# Side-chain replacements in a minibinder against a JAB domain-containing protein

The target is a bacterial JAB domain-containing protein.

Target sequence: MSHWPEHILDEVGRHLEAAYPFEGCGVILRAEGSGALRIRPLRNAADNPRVAYAFAPEEWLAVCMDADVRSERVVCVFHSHVDAPATFSREDLLRAAPEGHPLLPDVSYLIGSVHRGCVHYVSEYEWLEGNFVLRTG

Starting minibinder, the first reference: LTLKEKNKAAYDFLQESAKGIRKDIAIVKSVIANKPLTKEQRDTLEKLVEYGQRILAHIKKADGKNGLDIYNEIKFDIAEVFYLVKALLAQVS

Predicted complex (target, then binder):
């Protein structure tokens, strides 16, 4: 089970369900002072959004600038697997750490398995000792 | 490494990063000045320059006693500005 508050997981779930049958995606941000969490859904700019997700660079720039202005940090990237298990694939790994180092420092990955338009379950992966591992607890 | 050594290593990394960011910003500014761009492309590249400049201003806070703290505050942004310069310039080439 994820350690995120229930209202954050509910909000993520609503976005991922709304994106079905495409992969939904976005980020979770944490305010540095208060620790308050918020979700920023993002458009899936992948060429084949049924089986992949991607952020457009100009939209990602907006995310980075907004977070900096708000004194927030991106702490999690979330996306869905459509009618498939929420397991961290080799493709996800190559995207997240193509040269053995995470492209996004200290950011976890939350994957929702969306089956027939409903979130079935979520899994979360974090970088630990050279690999993305399923976060427990 | 001792805390003093970690702070110095982080400070040195931040100074080298600033050099790279300044070089990349100069390239982006040259593209803005010299390449035909749509309004949307121009607006996006101008925002990228602004983002890079904010990171440079943050790096200026660093010294030999707080280098690790400053690094930890902006390591995400340093990584992302280098990525964004590469990705956004590729879109207008």
């Amino acid at each position: 089970m994820s350690h995120w508050p229930e209202h954050i997981l509910d909000e993520v779930g609503r976005h991922l369900e709304a994106a079905y049958p495409f992969e939904g995606c976005g980020v979770i941000l944490r305010a540095e002072g208060s620790g308050a969490l918020r979700i920023r859904p993002l458009r899936n700019a992948a060429d084949n959004p049924r089986v992949a997700y991607a952020f457009a660079p100009e939209e990602w720039l907006a995310v980075c600038m907004d977070a900096d202005v708000r004194s927030e940090r991106v702490v999690c990237v979330f996306h869905s697997h459509v009618d498939a298990p929420a397991t961290f694939s080799r493709e996800d790994l190559l995207r997240a750490a193509p040269e053995g180092h995470p492209l996004l420092p200290d950011v976890s990955y939350l994957i929702g398995s969306v089956h027939r338009g409903c979130v079935h379950y979520v899994s979360e992966y974090e970088w630990l000792e050279g690999n993305f591992v399923l976060r427990t607890g | 490494l001792t805390l003093k050594e970690k702070n110095k290593a982080a400070y040195d990394f931040l100074q080298e990063s600033a050099k790279g960011i300044r070089k990349d910003i100069a390239i982006v500014k040259s593209v803005i000045a010299n390449k035909p761009l749509t309004k949307e492309q121009r607006d996006t590249l101008e925002k990228l320059v602004e983002y890079g400049q904010r990171i440079l201003a943050h790096i200026k806070k660093a010294d030999g006693k707080n280098g690790l703290d400053i690094y930890n505050e902006i390591k995400f942004d340093i990584a992302e500005v280098f990525y964004l310069v590469k990705a956004l310039l590729a879109q207008v080439s």

All structures and binding effects described here are computed, and only experiments could confirm them.

## 1. Y51L

Q: What happens when Y51L replaces a tyrosine in the binder's second helix with leucine?

A: The replacement is predicted to diminish binding greatly. Tyr51 lies against the target's Leu61, Cys64 and Met65, a nonpolar patch on a helix, and with leucine the binder cannot be placed reliably on the target. Leucine is also nonpolar, so the loss probably reflects its shorter reach or lack of a flat ring. The reference is unchanged.

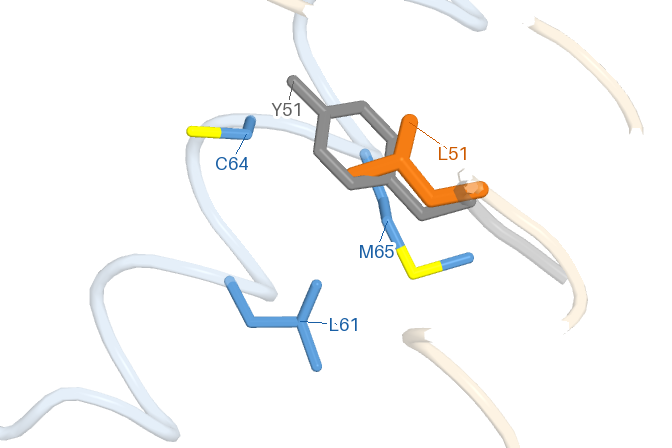
Y51L is laid onto the reference pose beside target Leu61, Cys64 and Met65, with the old side chain gray, the new one orange and target residues blue. The close-ups each come from a single predicted structure, whose polar contacts are dashed; the text counts only contacts that most of the models share.

## 2. D77N

Q: How does D77N, an acid-to-amide replacement in the binder's third helix, fare?

A: It is predicted to boost binding greatly, and this variant becomes the reference. Binder Asp77 sits close to target Asp68, bringing negative charges together. Asparagine has nearly the same shape without the charge and only grazes Asp68, so relief of repulsion is the likely benefit. Elsewhere, binder Arg54 and Phe76 gain contact with target Val69 and Cys64 respectively, while binder Lys47 eases away from target Met65.

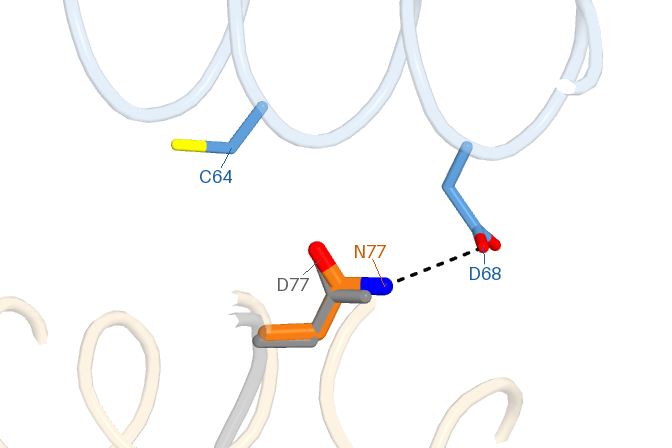
D77N is shown with target Cys64 and Asp68.

## 3. Y51D

Q: What does Y51D do by putting an aspartate in the second helix?

A: This variant is predicted to be very harmful, so Tyr51 stays. The ring that covers target Leu61, Cys64 and Met65 is gone, and no dependable bound arrangement emerges. A short, charged side chain is costly to remove from water and presumably offers this nonpolar patch little in return.

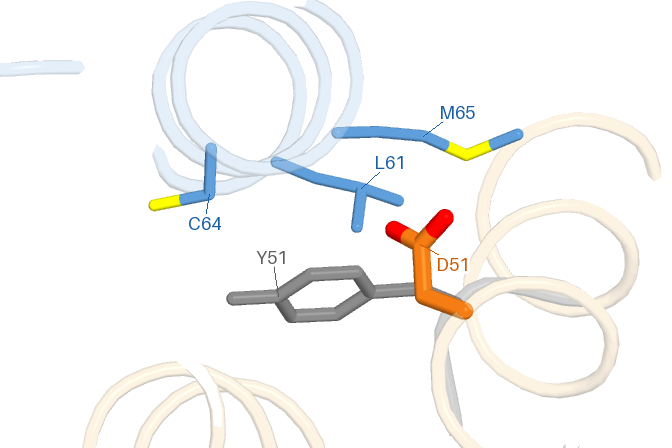
Y51D is overlaid on the reference pose near target Leu61, Cys64 and Met65.

## 4. K75I

Q: What follows from K75I, which swaps lysine for isoleucine in the third helix?

A: The swap is predicted to diminish binding and is not kept. Binder Lys75 forms a salt bridge with Asp106 in a target loop, whereas the shorter, uncharged isoleucine finds no lasting partner. Losing that charge pair is the simplest explanation. Binder Arg54 and Phe76 also release target Val69 and Cys64, while binder Lys47 returns to target Met65.

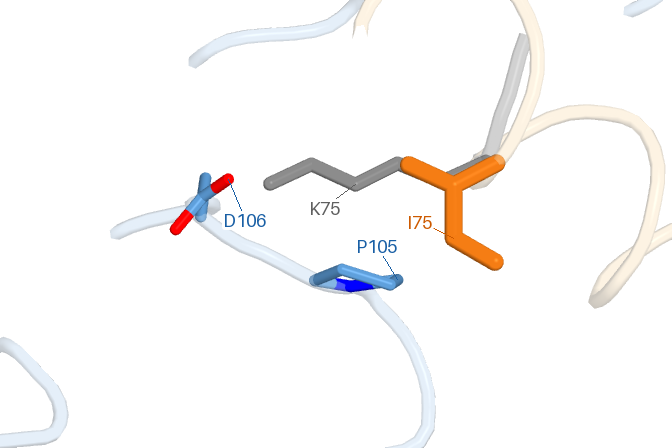
K75I appears beside target Pro105 and Asp106.

## 5. K47Y

Q: How does the second helix take an aromatic ring through K47Y?

A: The replacement is predicted to be very harmful, and Lys47 remains. The lysine only brushes target Leu61 and Met65, while tyrosine settles against both, and binder Arg54 loses contact with target Val69. The ring may shift how the helices meet, though the contacts do not clearly explain so large a loss.

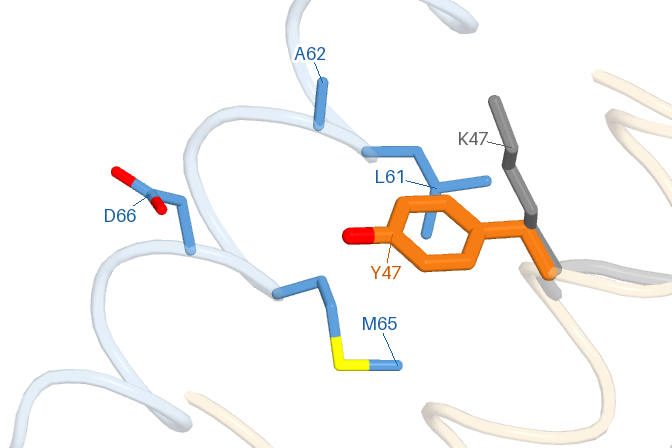
K47Y is drawn with target Leu61, Ala62, Met65 and Asp66.

## 6. N77T

Q: What is the effect of N77T, from asparagine to threonine in the third helix?

A: Threonine is predicted to diminish binding sharply, so the reference keeps Asn77. The asparagine's faint contact with target Asp68 gives way to no consistent contact. Binder Arg54 also leaves target Val69, and binder Lys47 meets target Met65. Both side chains are neutral, so removing charge is apparently not enough. Threonine branches next to the backbone, which may suit this helical site poorly.

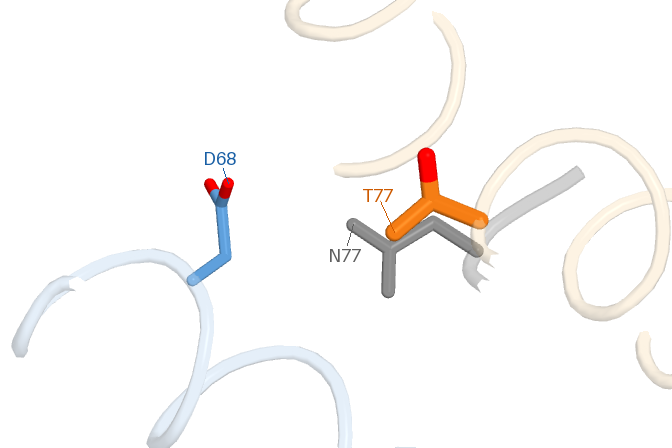
N77T is shown near target Asp68.

## 7. E50M

Q: What happens when E50M trades a second-helix glutamate for methionine?

A: The trade is predicted to be harmless, with no clear gain, and the reference stands. Both side chains rest against target Met65. They are flexible and similar in length, which suggests that this contact does not depend on a negative charge.

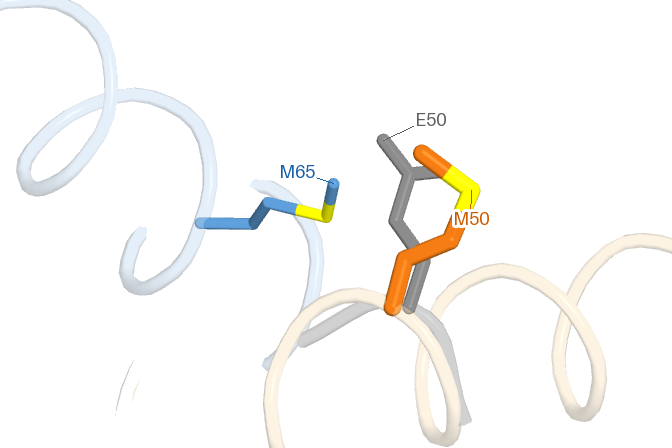
E50M appears with target Met65.

## 8. L84Q

Q: How does L84Q, from leucine to glutamine in the third helix, compare with the reference?

A: It is predicted to be very harmful, and Leu84 is retained. The leucine nestles among target Pro57, Trp60 and Leu61, while the glutamine variant has no trustworthy placement. An amide needs hydrogen-bond partners when it leaves water, and this largely nonpolar surface probably cannot supply them.

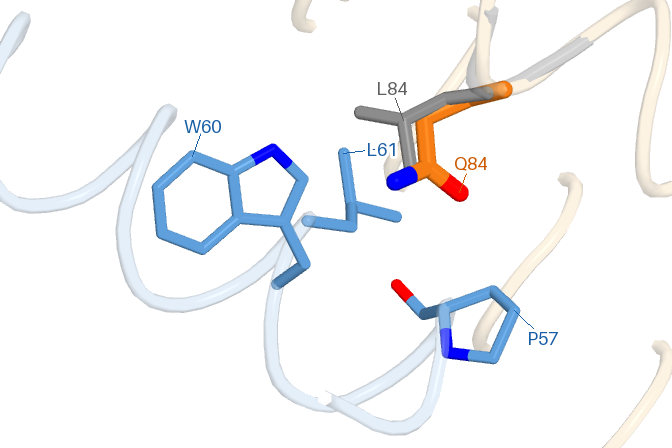
L84Q is laid onto the reference pose with target Pro57, Trp60 and Leu61.

## 9. N72Y

Q: What does N72Y change by placing a tyrosine in the third helix?

A: Predicted binding stays about the same, and the replacement is not adopted. Asparagine and tyrosine each only skim target Arg73, so the position seems peripheral enough to tolerate extra bulk. Binder Lys47 gains contact with target Met65, without evident consequence.

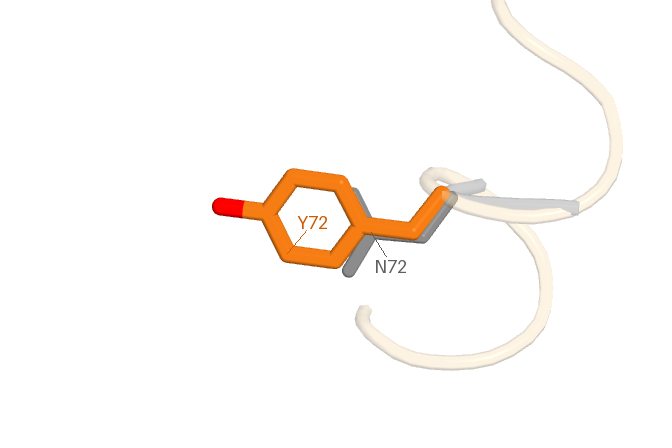
N72Y is shown with no target residue close enough to be drawn.

## 10. E73K

Q: What comes of E73K, a charge reversal in the third helix?

A: The reversal is predicted to be helpful and joins D77N in the reference. Both glutamate and lysine make only marginal contact with the target's Arg73, and a lysine near an arginine offers no obvious attraction. The benefit may be indirect: binder His58 gains a hydrogen bond to target Asp68, and a more positive binder could suit the acidic residues around the site.

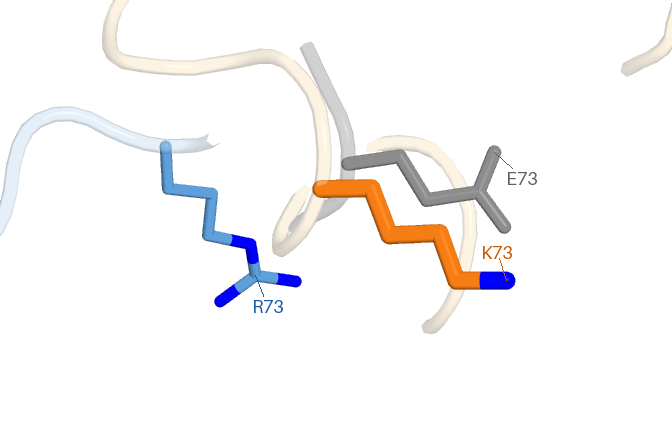
The binder's E73K is drawn with the target's Arg73.

## 11. R54E

Q: What comes of R54E, a charge reversal in the second helix?

A: It is predicted to diminish binding greatly, so Arg54 stays. The arginine forms a salt bridge with target Asp68 and lies along target Met65 and Val69. With glutamate, the binder's position on the target becomes uncertain. The likely cause is that an attraction to Asp68 turns into a repulsion.

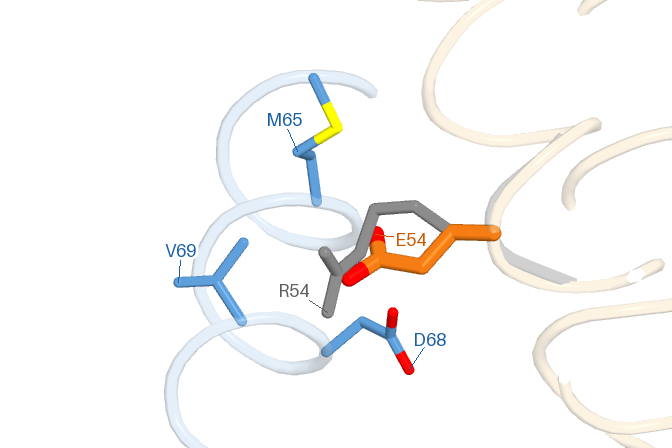
R54E is overlaid on the reference pose beside target Met65, Asp68 and Val69.

## 12. E50Y

Q: How does E50Y, from glutamate to tyrosine in the second helix, fare?

A: This variant is predicted to be very harmful and is set aside. Tyrosine touches target Met65 as glutamate does, but binder Arg54 loses target Val69 and binder Lys47 moves against Met65. Since methionine is tolerated here, the rigid, bulky ring is a more plausible cause than the missing charge.

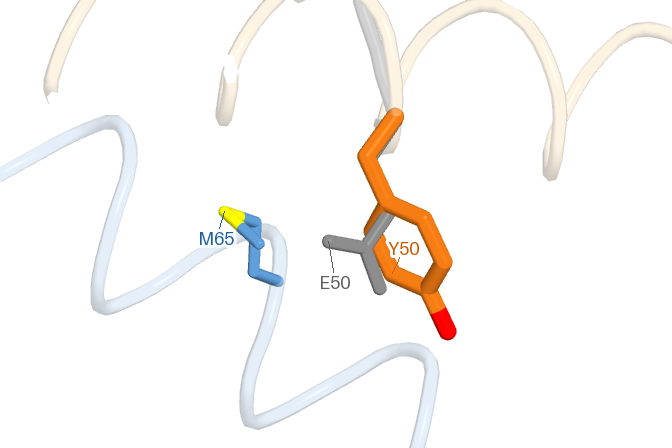
E50Y is shown next to target Met65.

## 13. K75I

Q: What does K75I do now that the reference carries Lys73 in the same helix?

A: Here it is predicted to diminish binding greatly, and Lys75 is kept. The lysine leans on target Pro105 and pairs with Asp106, and isoleucine holds neither. Binder Phe76 also loses target Trp60 and Val107, and binder Arg54 loses target Val69, while binder Lys47 gains target Met65. The nearby Lys73 apparently cannot substitute for a charge placed at this loop.

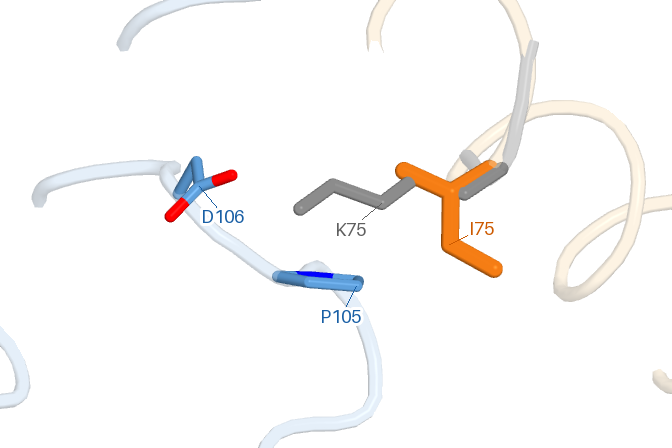
K75I is drawn with target Pro105 and Asp106.

## 14. E80S

Q: What happens when E80S shortens a third-helix glutamate to serine?

A: The replacement is predicted to be harmless, though it does not displace the reference. Binder Glu80 hydrogen-bonds to target Trp60 and rests against Cys64, whereas serine hardly reaches either. The bond seems to add little overall, perhaps because it only repays the cost of partly burying a charge.

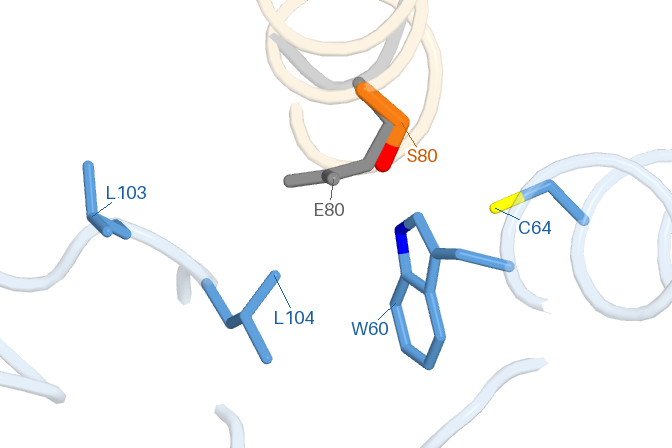
E80S appears with target Trp60, Cys64, Leu103 and Leu104.

## 15. T44N

Q: What is the effect of T44N, from threonine to asparagine in the second helix?

A: The predicted effect is neutral, and Thr44 remains. Either side chain sits against target Glu58. In the variant, that glutamate gains a hydrogen bond from binder Gln91 but also lies near the like charge of binder Glu40, and these changes may offset each other.

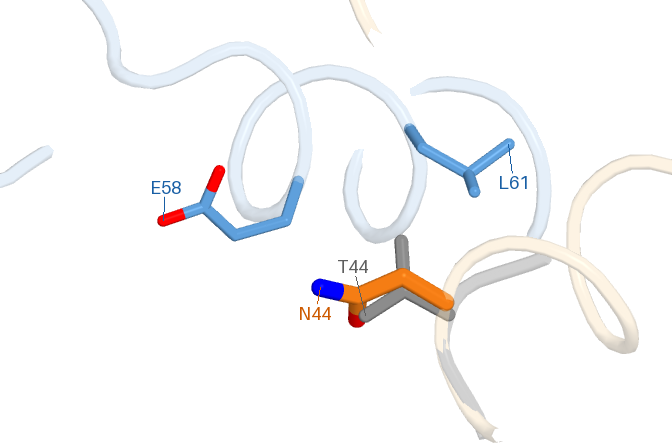
T44N is shown with target Glu58 and Leu61.

## 16. K75V

Q: How does the third helix take a valine through K75V?

A: Valine is predicted to be very harmful, leaving the reference as it is. It keeps neither the lysine's contact with target Pro105 nor its salt bridge to Asp106. Again binder Arg54 leaves target Val69 and binder Lys47 meets target Met65. Together with the isoleucine variants, this suggests a need for length and positive charge.

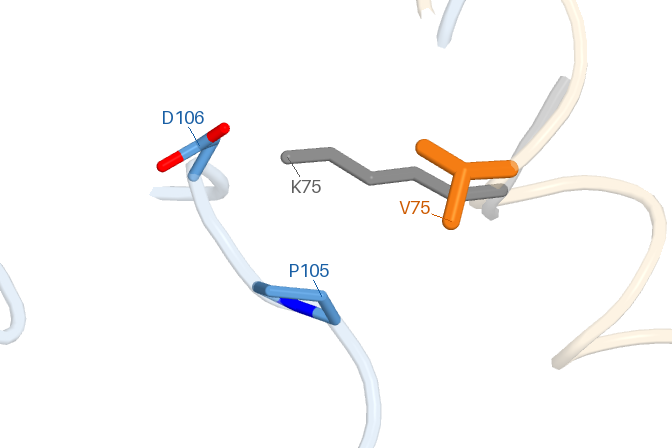
K75V appears beside target Pro105 and Asp106.

## 17. R54K

Q: What follows from R54K, which exchanges one positive side chain for another in the second helix?

A: The exchange is predicted to diminish binding, so Arg54 is retained. Arginine bridges to target Asp68 and lies against Met65 and Val69, but lysine only grazes Asp68 and Val69, while binder Lys47 picks up contact with Met65. The loss is milder than with glutamate, implying that charge helps but that arginine's reach and broad guanidinium group also matter.

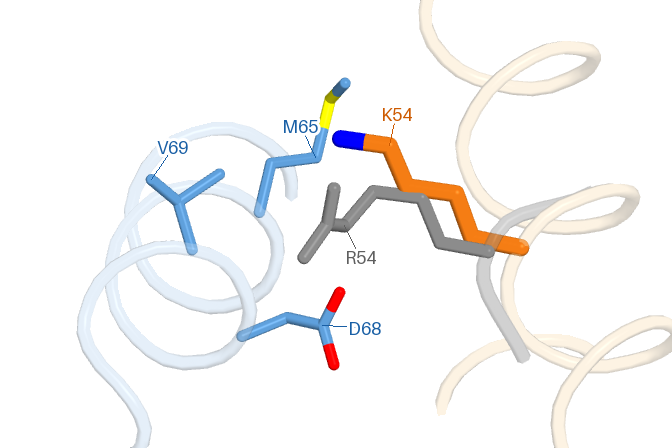
R54K is drawn with target Met65, Asp68 and Val69.

## 18. Y51I

Q: What does Y51I do by replacing a second-helix ring with a branched side chain?

A: It is predicted to diminish binding severely, and Tyr51 stays. The tyrosine's fit against target Leu61, Cys64 and Met65 gives way to a complex that cannot be modelled with confidence. Leucine, aspartate and isoleucine all share this result, which points to a need for tyrosine's size and shape.

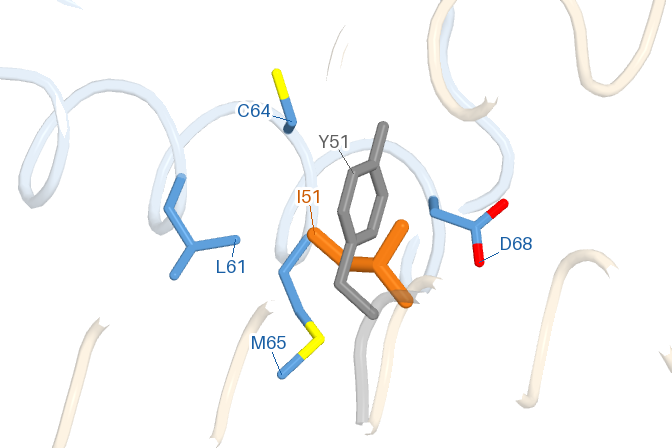
Y51I is laid onto the reference pose with target Leu61, Cys64, Met65 and Asp68.

## 19. F76V

Q: What does F76V do by replacing a third-helix ring with a branched side chain?

A: It is predicted to boost binding, and the variant becomes the reference. Phe76 contacts target Trp60, Val74, Leu104 and Val107, while valine sits against the loop residues Pro105 and Val107. Binder Arg54 gains a hydrogen bond to the backbone of target Asp68, binder Asn77 gains one to target Arg73, and binder Lys75 lies more snugly against target Asp106. Binder Glu80 loses its bond to target Trp60. The smaller side chain may let its neighbours settle closer to the target.

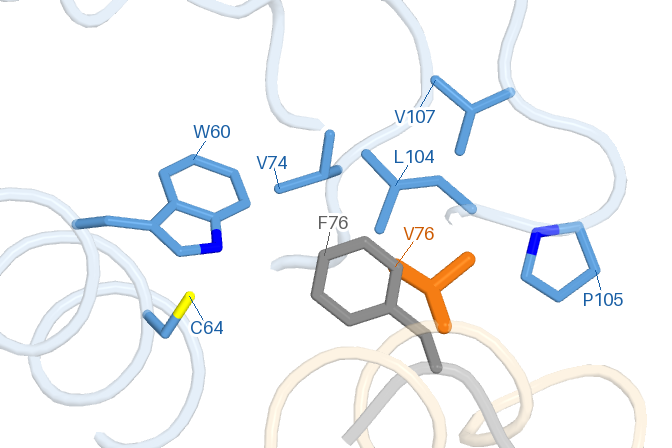
F76V is shown with target Trp60, Cys64, Val74, Leu104, Pro105 and Val107.

## The final design and what the target wants

The best design overall carries D77N, E73K and F76V, which together are predicted to boost binding greatly over the start.

Final sequence: LTLKEKNKAAYDFLQESAKGIRKDIAIVKSVIANKPLTKEQRDTLEKLVEYGQRILAHIKKADGKNGLDIYNKIKVNIAEVFYLVKALLAQVS

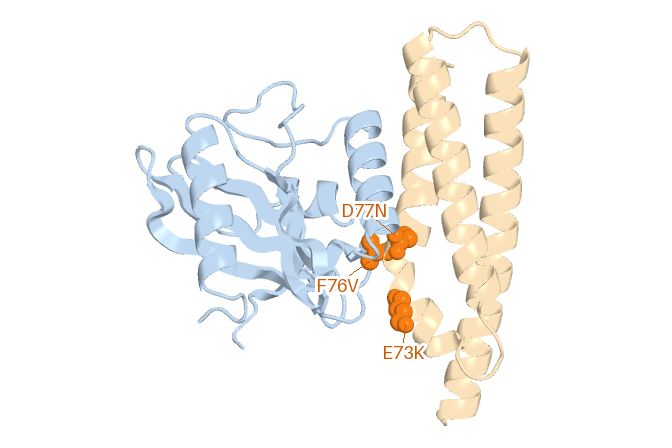
The whole final complex is shown with the target pale blue, the binder pale orange and the side chains that differ from the start as orange spheres.

The predictions favor a binder that covers the nonpolar face of the target helix from Pro57 to Met65, with a large aromatic tyrosine at binder position 51 and a nonpolar leucine at 84. Binder Leu48, Tyr83, Ala87 and Leu88 add to this cover, although no variant tests them. Around it, the predictions favor long, positive side chains aimed at the target's acids: binder Arg54 for target Asp68, and binder Lys75 for target Asp106. In the binder's third helix they prefer a neutral asparagine at 77, lysine over glutamate at 73, and compact valine over phenylalanine at 76.

Binder positions 44, 50, 72 and 80 each tolerate a replacement without predicted gain. The changes to avoid are negative charge near target Asp68, smaller side chains at binder position 51, a polar one at 84, short nonpolar ones at 75, threonine at 77, and tyrosine at 47 or 50, even where the ring makes contact with the target.